The starting design is an antibody Fv modelled against a head-closure protein. Its CDR-H3 lies across a target strand and the loop that follows, with the other VH loops mostly against a helical patch and the VL loops on the neighbouring surface.

Target: MNLVENITEQYDQVISLEFSRGLVQLNLIYSEVVGMWRMNVTFTRADSNEPERPINGVKLALSTTHFQHRNWPFDFAVVDTTGTGVDPYAANDFAIGRCELYFVTPKEMILIRGVDVR

Starting design: VH: QVQLQQSGPRLVRPSQTLSLTCAISGDSINNLLAFWSWIRQSPSRGLEWLGRTNVFLGNLNDYAVSVKSRITVNPDTSRNQFTLQLNSVTPEDTALYYCAREGNPRIFSGPYYFDYWGQGTLVTVSS VL: QSALTQPASVSGSPGQSITISCTGTSSNKIGYFPVNWYQQHPDKAPKVLLYENSKRPSGVSSRFSGSKSGNTASLTISGLQAEDQADYHCSSRVAPRIYVFGGGTKLTVL

A model of the two together, with the target as the first chain:
């Protein structure tokens, strides 16, 4: 489980994440009108030259899994560091560390969800 | 039920490395809901957070800026313990050192706070 | 020296209410992050008293309350008792993954 670093206040930004199973391109989008963050995710497997069909418009929210139906070897987890229980809503939520975004494996996500049930 | 038991030398000479160990019982160092921290206390500086580790987060280590060039926090999963190493100590590093668990009651929401503390080890740095 | 400012000492008589402040600086603002409070009796490790500005862990008396407004957090102890004589420390995050403590406040019960 790894922290996604260098998220800024920019309303549209791209972060590339390399790992053993391939390349993930993460496009983070903030909507000021709605006050929410979304992501577009493209995955290129390590054994392929072609990206898979992207998943777009995924709302960043607490306690959410996104990619189980795609059998992707990764997911993302949003953490609220303040205890308010509020989804990312401000443009600076990730930049100031009120929220954190983690790159996780499906096994880690299952474990996280199992502990969260308590 | 969680207990943190500290061990290590109480006297260290200047320029040497300060080394302390914190043994965990009633919890696992692999607990994904916890960071394992070192904190020190002196009359002149009060409580000062030094750094932390979390094994589940790929051994994610965070260190205070003031000691970042000299500090290492190492987990030992086989012994269910973690260590502090502080290099090149001076008399300014004389303090009461604590290990602590920084727990979070919820993975996706809630702040971390130091819910269990070791007994403290007074380390004197002196010739 | 300390990243968060607390009064060095406060005092009160049994039964009174007292308030301990914890103020961030221009470089160590606490407006976005919750403040935690720790009580420390002589020769003992600190013990969490309040978290998330005002929440009490199990076993902490309702005489302890907390608030935060802007860059200042407050701990209030009502119905002061002799056993409340201790050091009180605030803590917060002031940047991503950076934790700081206040300088501490010695409470004397007269």
């Amino acid at each position: 489980m790894n922290l996604v670093e260098n998220i800024t206040e920019q309303y549209d930004q791209v972060i590339s994440l390399e790992f053993s199973r391939g390349l993930v391109q993460l496009n983070l989008i903030y909507s000021e009108v709605v006050g929410m963050w979304r992501m577009n995710v493209t995955f290129t497997r390590a054994d392929s030259n072609e990206p898979e069909r992207p998943i777009n418009g995924v709302k960043l929210a607490l306690s959410t899994t996104h990619f189980q139906h795609r059998n992707w070897p990764f997911d993302f987890a949003v953490v609220d560091t303040t205890g308010t229980g509020v989804d990312p809503y401000a443009a600076n939520d990730f930049a100031i560390g009120r929220c954190e975004l983690y790159f996780v494996t499906p096994k880690e996500m299952i474990l996280i969800r199992g502990v969260d049930v308590r | 039920q969680v207990q943190l038991q500290q061990s290590g030398p109480r006297l260290v000479r200047p320029s040497q490395t300060l080394s302390l160990t914190c043994a965990i019982s009633g919890d696992s160092i692999n607990n994904l809901l916890a960071f394992w921290s070192w904190i020190r206390q002196s009359p002149s500086r009060g409580l000062e957070w030094l750094g932390r580790t979390n094994v589940f987060l790929g051994n994610l280590n965070d260190y205070a800026v003031s000691v970042k060039s000299r500090i290492t926090v190492n987990p030992d999963t086989s012994r269910n313990q973690f260590t502090l190493q502080l290099n090149s100590v001076t008399p300014e590093d004389t303090a009461l050192y604590y290990c602590a668990r920084e727990g979070n009651p919820r993975i996706f929401s809630g702040p971390y706070y130091f819910d269990y503390w070791g007994q403290g080890t007074l380390v004197t740095v002196s010739s | 020296q300390s990243a968060l400012t607390q009064p060095a000492s406060v005092s009160g008589s049994p039964g009174q209410s007292i308030t301990i402040s914890c103020t961030g600086t221009s470089s160590n603002k606490i407006g976005y992050f919750p403040v935690n409070w720790y009580q420390q009796h002589p020769d003992k490790a600190p013990k969490v008293l309040l978290y998330e500005n005002s929440k009490r862990p199990s076993g902490v008396s309702s005489r302890f309350s907390g608030s935060k407004s802007g860059n200042t957090a407050s701990l209030t102890i009502s119905g002061l008792q002799a056993e409340d004589q201790a050091d009180y420390h605030c803590s917060s995050r002031v940047a991503p993954r950076i934790y700081v403590f206040g300088g501490g406040t010695k409470l004397t019960v007269l």

Every structure and every change in binding described here is a prediction, not a measurement. Numbering is sequential along each chain. Antibody residues carry a VH or VL label, and unlabelled residues belong to the target.

At the centre, VH F108 and VH G110 form backbone-to-backbone hydrogen bonds with D80, while VH S109 bonds to D80 and the backbone of G85. To one side, VH L32, VH L33, VH F56 and VH I107 cover the hydrophobic patch of L111, I112 and V115. To the other, VL meets the T81 to G83 loop, along with I96 and G97. Each mutant is built on the working design, the best so far, and compared with it.

What happens when VL F33S replaces an aromatic ring in CDR-L1 with a small hydroxyl group?

Result: The mutation is predicted to weaken binding. The phenylalanine rests against G97, whereas the serine cannot be placed with confidence. Glycine leaves the target backbone exposed, and a flat ring probably covers that surface better than a short polar side chain. VL F33 stays.

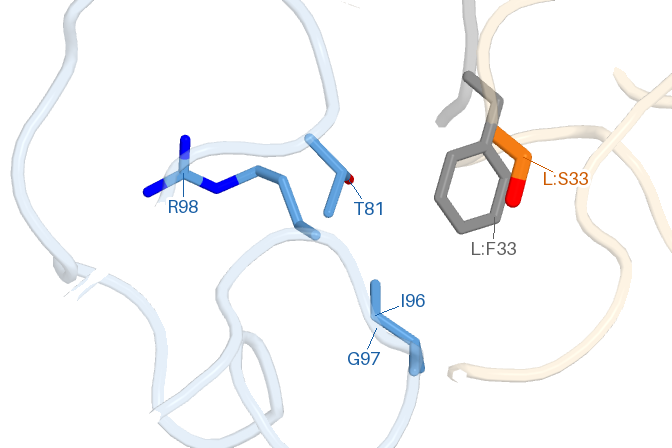
VL F33S near T81, I96, G97 and R98, with the old side chain in gray, the new one in orange and target residues in blue. These views use one predicted model apiece and draw its polar contacts as dashes; the text counts only contacts that most of the models share.

How does VH N104R, a longer and positively charged side chain in CDR-H3, fare?

Result: It is predicted to strengthen binding and joins the working design. The asparagine has no consistent contact with the target, and the arginine only grazes V79. So light a touch does not explain the gain.

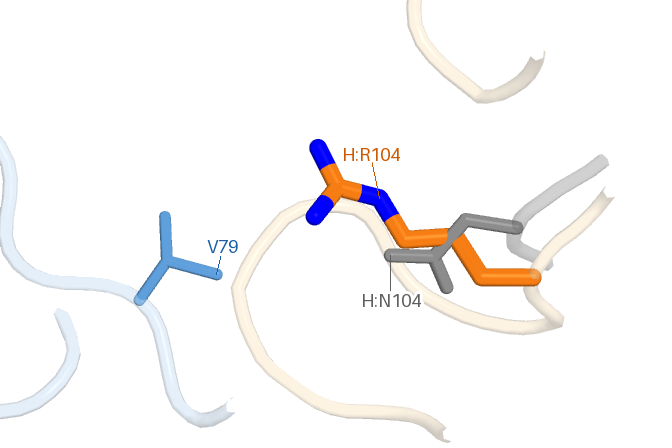
VH N104R beside target V79.

What does VH P111S do by exchanging a rigid CDR-H3 proline for serine?

Result: This mutation is predicted to strengthen binding greatly, and it is carried forward. The proline sits against T82, while the serine only brushes T81, T82 and G83. Elsewhere in the loop, VH R104 gains a hydrogen bond to the D80 backbone and VH R106 loses one to the G83 backbone. Proline restricts backbone geometry, so removing it may let the loop settle more favorably along the target strand.

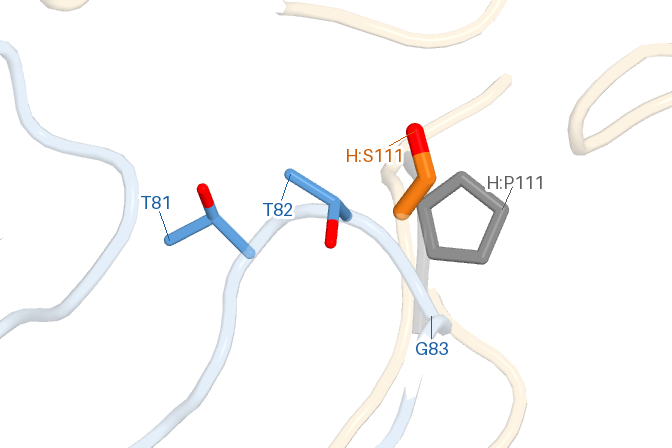
VH P111S with target T81, T82 and G83.

Does it matter if VH L32S makes a CDR-H1 position small and polar?

Result: Predicted binding stays about the same, and the leucine is retained. It lies against L111, I112 and V115, whereas serine just reaches V115. VH F56 picks up a contact with I112, which may offset the lost packing.

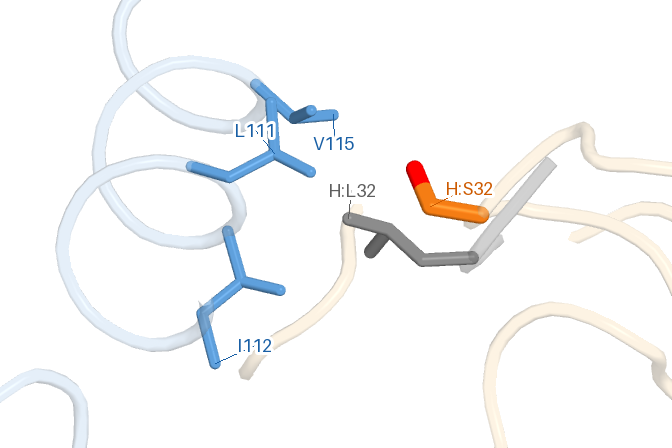
VH L32S with target L111, I112 and V115.

What follows when VH S109H puts a histidine ring in the middle of CDR-H3?

Result: Binding is predicted to weaken, so the serine remains. Histidine still presses against D80 and G85, but the hydrogen bonds to D80 and the G85 backbone are gone. Contact alone seems a poor substitute for a well-placed hydroxyl.

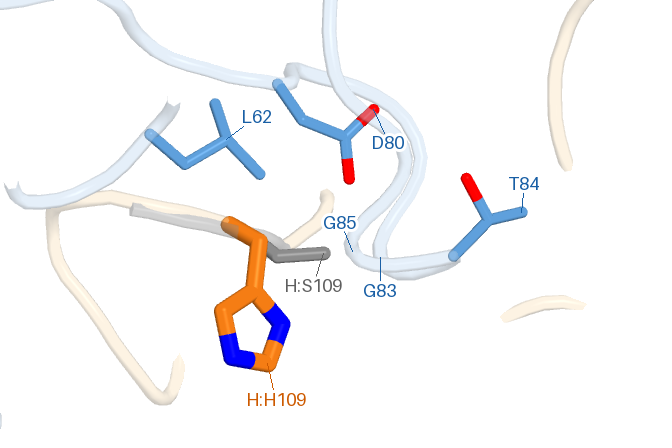
VH S109H among target L62, D80, G83, T84 and G85.

What about VL R93H, which shortens a basic side chain in CDR-L3?

Result: The mutant is predicted to bind about as well as the working design, which keeps its arginine. At this stage VL R93 hydrogen-bonds to T81 and the G97 backbone, while histidine makes no lasting contact. Those bonds may bring little net benefit, as often happens when water can satisfy the same groups.

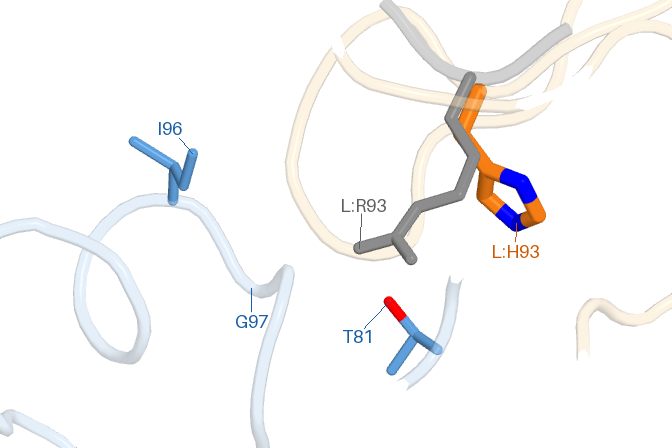
VL R93H near target T81, I96 and G97.

How does the interface respond to VH I107F, an aromatic ring in place of a branched side chain?

Result: The mutation is predicted to strengthen binding and is adopted. In the working design, this CDR-H3 isoleucine contacts only I112. Phenylalanine keeps that contact, extends to M1 and V79, and hydrogen-bonds through its backbone to D116. Next door, VH F108 gains a contact with A77. The larger side chain plausibly fills the hydrophobic space between helix and strand more completely.

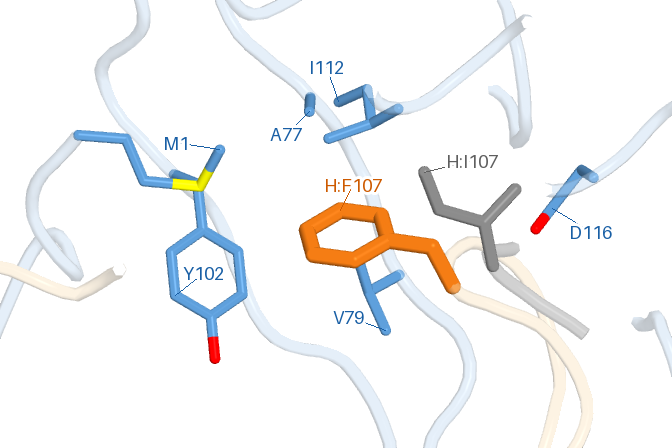
VH I107F with target M1, A77, V79, Y102, I112 and D116.

What if VH R106G removes the preceding side chain altogether?

Result: Little change in binding is predicted, and the mutation is not kept. The arginine only skims D116, and glycine has no stable contact. Nearby interactions reshuffle: VH L32 takes over from VH F56 at M1, VH F107 gains A77 but loses its bond to D116, and VH F108 trades A77 for L62. These shifts may roughly cancel.

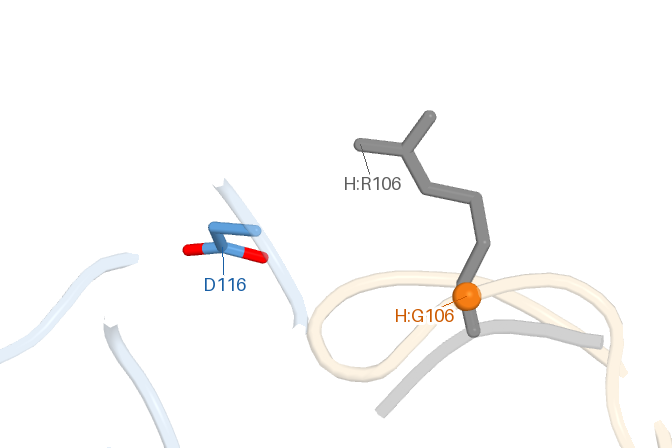
VH R106G beside target D116.

What is the effect of VL E52L, which turns an acidic CDR-L2 residue hydrophobic?

Result: It is predicted to weaken binding sharply, and the glutamate stays. VL E52 makes only glancing contact with T82 and G83. Leucine settles against G83 and VL Y32 gains a hydrogen bond to N92, but VH R104 loses its bond to the D80 backbone. The glutamate may help hold CDR-H3 in position, or leucine may simply be a poor partner for this polar loop.

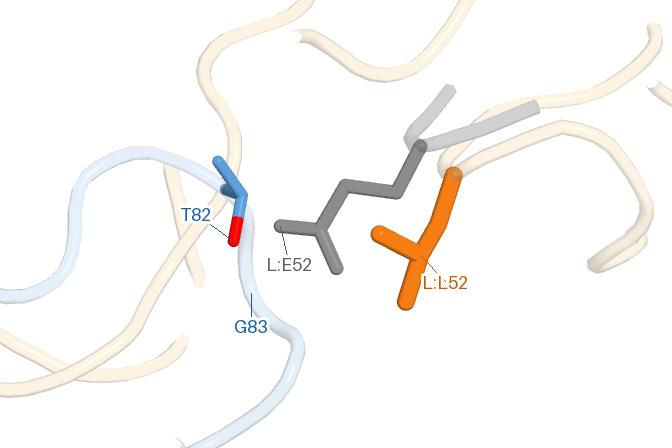
VL E52L next to target T82 and G83.

What happens when VH G110R gives a CDR-H3 glycine a long, charged side chain?

Result: Predicted binding weakens greatly, so the glycine is kept. The backbone hydrogen bond between this position and D80 survives. However, VH R104 again loses its bond to D80, and VH F108 exchanges contact with R113 for T64. Making room for the arginine probably disturbs the rest of the loop.

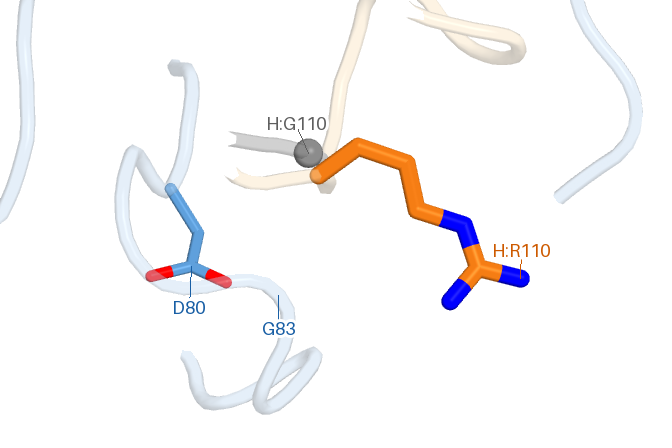
VH G110R with target D80 and G83.

How does VH L57K, a positive charge in CDR-H2, compare?

Result: Binding is predicted to be essentially unchanged, and the working design keeps leucine. Both side chains lie against M1 and Y102, although VH F108 loses its A77 contact in the mutant. The hydrocarbon stem of lysine can probably stand in for leucine here.

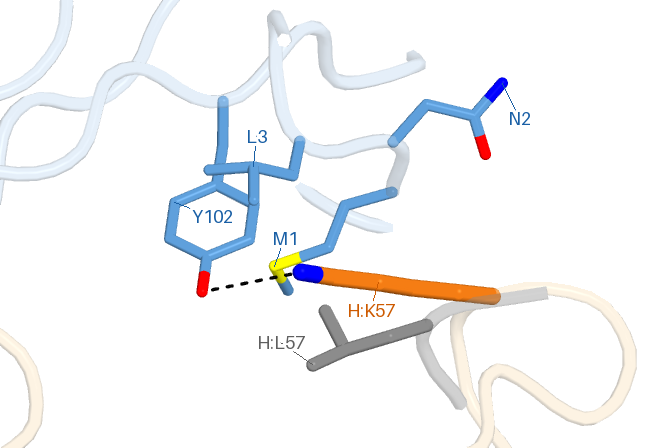
VH L57K near target M1, N2, L3 and Y102.

Does moving a side-chain branch point with VH L32I make a difference?

Result: Predicted binding holds about level, and VH L32 stays. Isoleucine covers L111, I112 and V115 just as leucine does. Taken with the serine mutant, this suggests a tolerant position, despite its place on a hydrophobic patch.

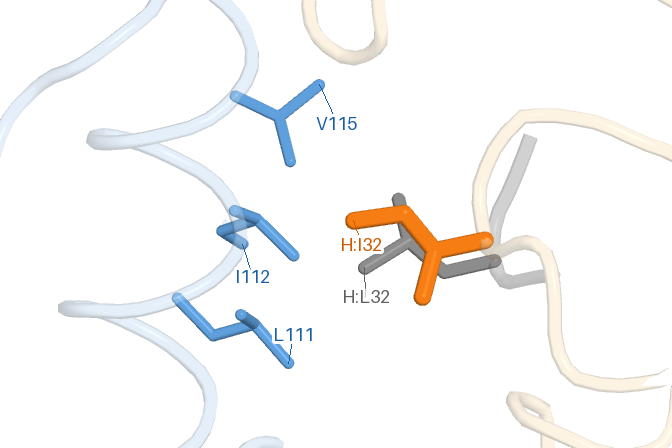
VH L32I with target L111, I112 and V115.

What comes of VL P96K, a flexible lysine in place of a CDR-L3 proline?

Result: The mutation is predicted to leave binding much as it was, and it is not carried forward. Proline rests on I96, while lysine makes faint contacts from F94 to G97, and VL R97 loses its contact with target L3. Neither of the original packing contacts appears decisive.

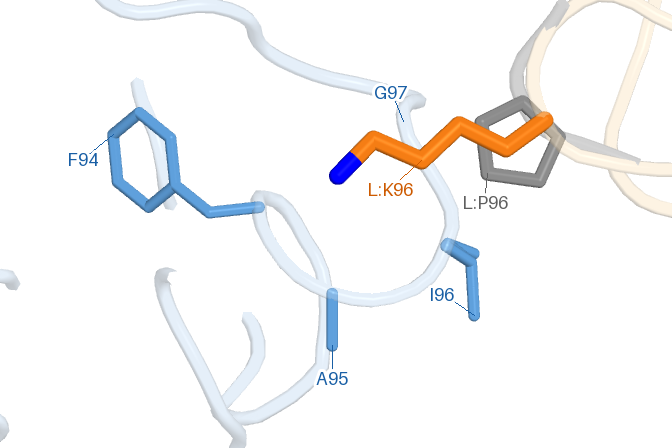
VL P96K alongside target F94, A95, I96 and G97.

What does VH S109G do by trimming the central serine to glycine?

Result: It is predicted to weaken binding, and serine is retained. Glycine only lightly touches D80 and G83, without the hydrogen bonds to D80 and G85. A larger and a smaller replacement both lose these bonds and both fare worse, which points to the hydroxyl as the useful feature.

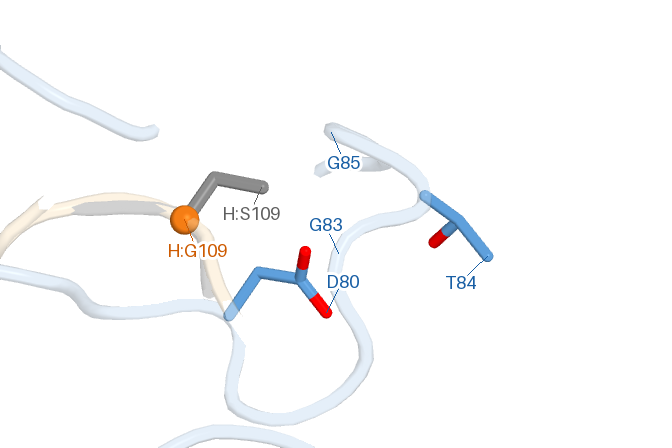
VH S109G with target D80, G83, T84 and G85.

The top-ranked design in the series carries VH N104R/I107F/P111S with VL unchanged. It is predicted to bind far more strongly than the start, and its interface is modelled with confidence.

Final design: VH: QVQLQQSGPRLVRPSQTLSLTCAISGDSINNLLAFWSWIRQSPSRGLEWLGRTNVFLGNLNDYAVSVKSRITVNPDTSRNQFTLQLNSVTPEDTALYYCAREGRPRFFSGSYYFDYWGQGTLVTVSS VL: QSALTQPASVSGSPGQSITISCTGTSSNKIGYFPVNWYQQHPDKAPKVLLYENSKRPSGVSSRFSGSKSGNTASLTISGLQAEDQADYHCSSRVAPRIYVFGGGTKLTVL

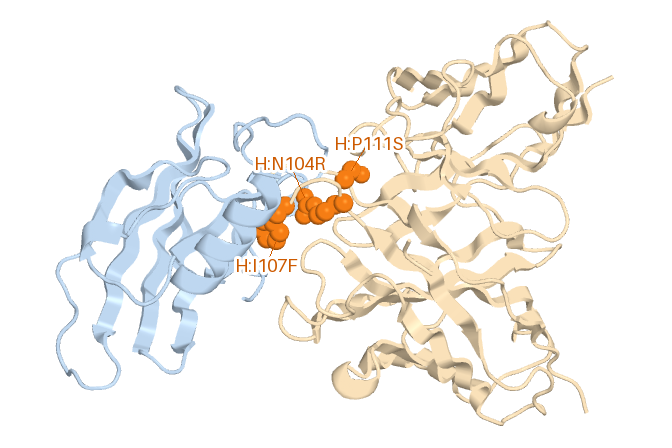
The whole final complex, with the target in pale blue, the antibody in pale orange and the side chains that differ from the start as orange spheres.

Against this target, the predictions favor a CDR-H3 that hydrogen-bonds around D80 and packs aromatic rings beside it. That means arginine at VH 104 to reach the D80 backbone, serine at VH 109 to bridge D80 and G85, glycine at VH 110, and serine over proline at VH 111. Phenylalanine is favored at VH 107, where it spans M1, V79 and I112. VH F108 also sits at the heart of the modelled interface, though no mutant tests it. In VL, the predictions favor keeping the ring of VL F33 over G97 and the glutamate at VL 52 beside T82 and G83.

VH 32, VH 57, VH 106, VL 93 and VL 96 tolerate the replacements tried, with no clear predicted gain. The changes to avoid are removing the VH S109 hydroxyl, shrinking VL F33 to serine and, above all, placing a bulky arginine at VH 110 or a leucine at VL 52. Both of those large predicted losses coincide with losing the bond between VH R104 and D80, so it is worth checking what any mutation does to that bond, even when its own contacts look intact.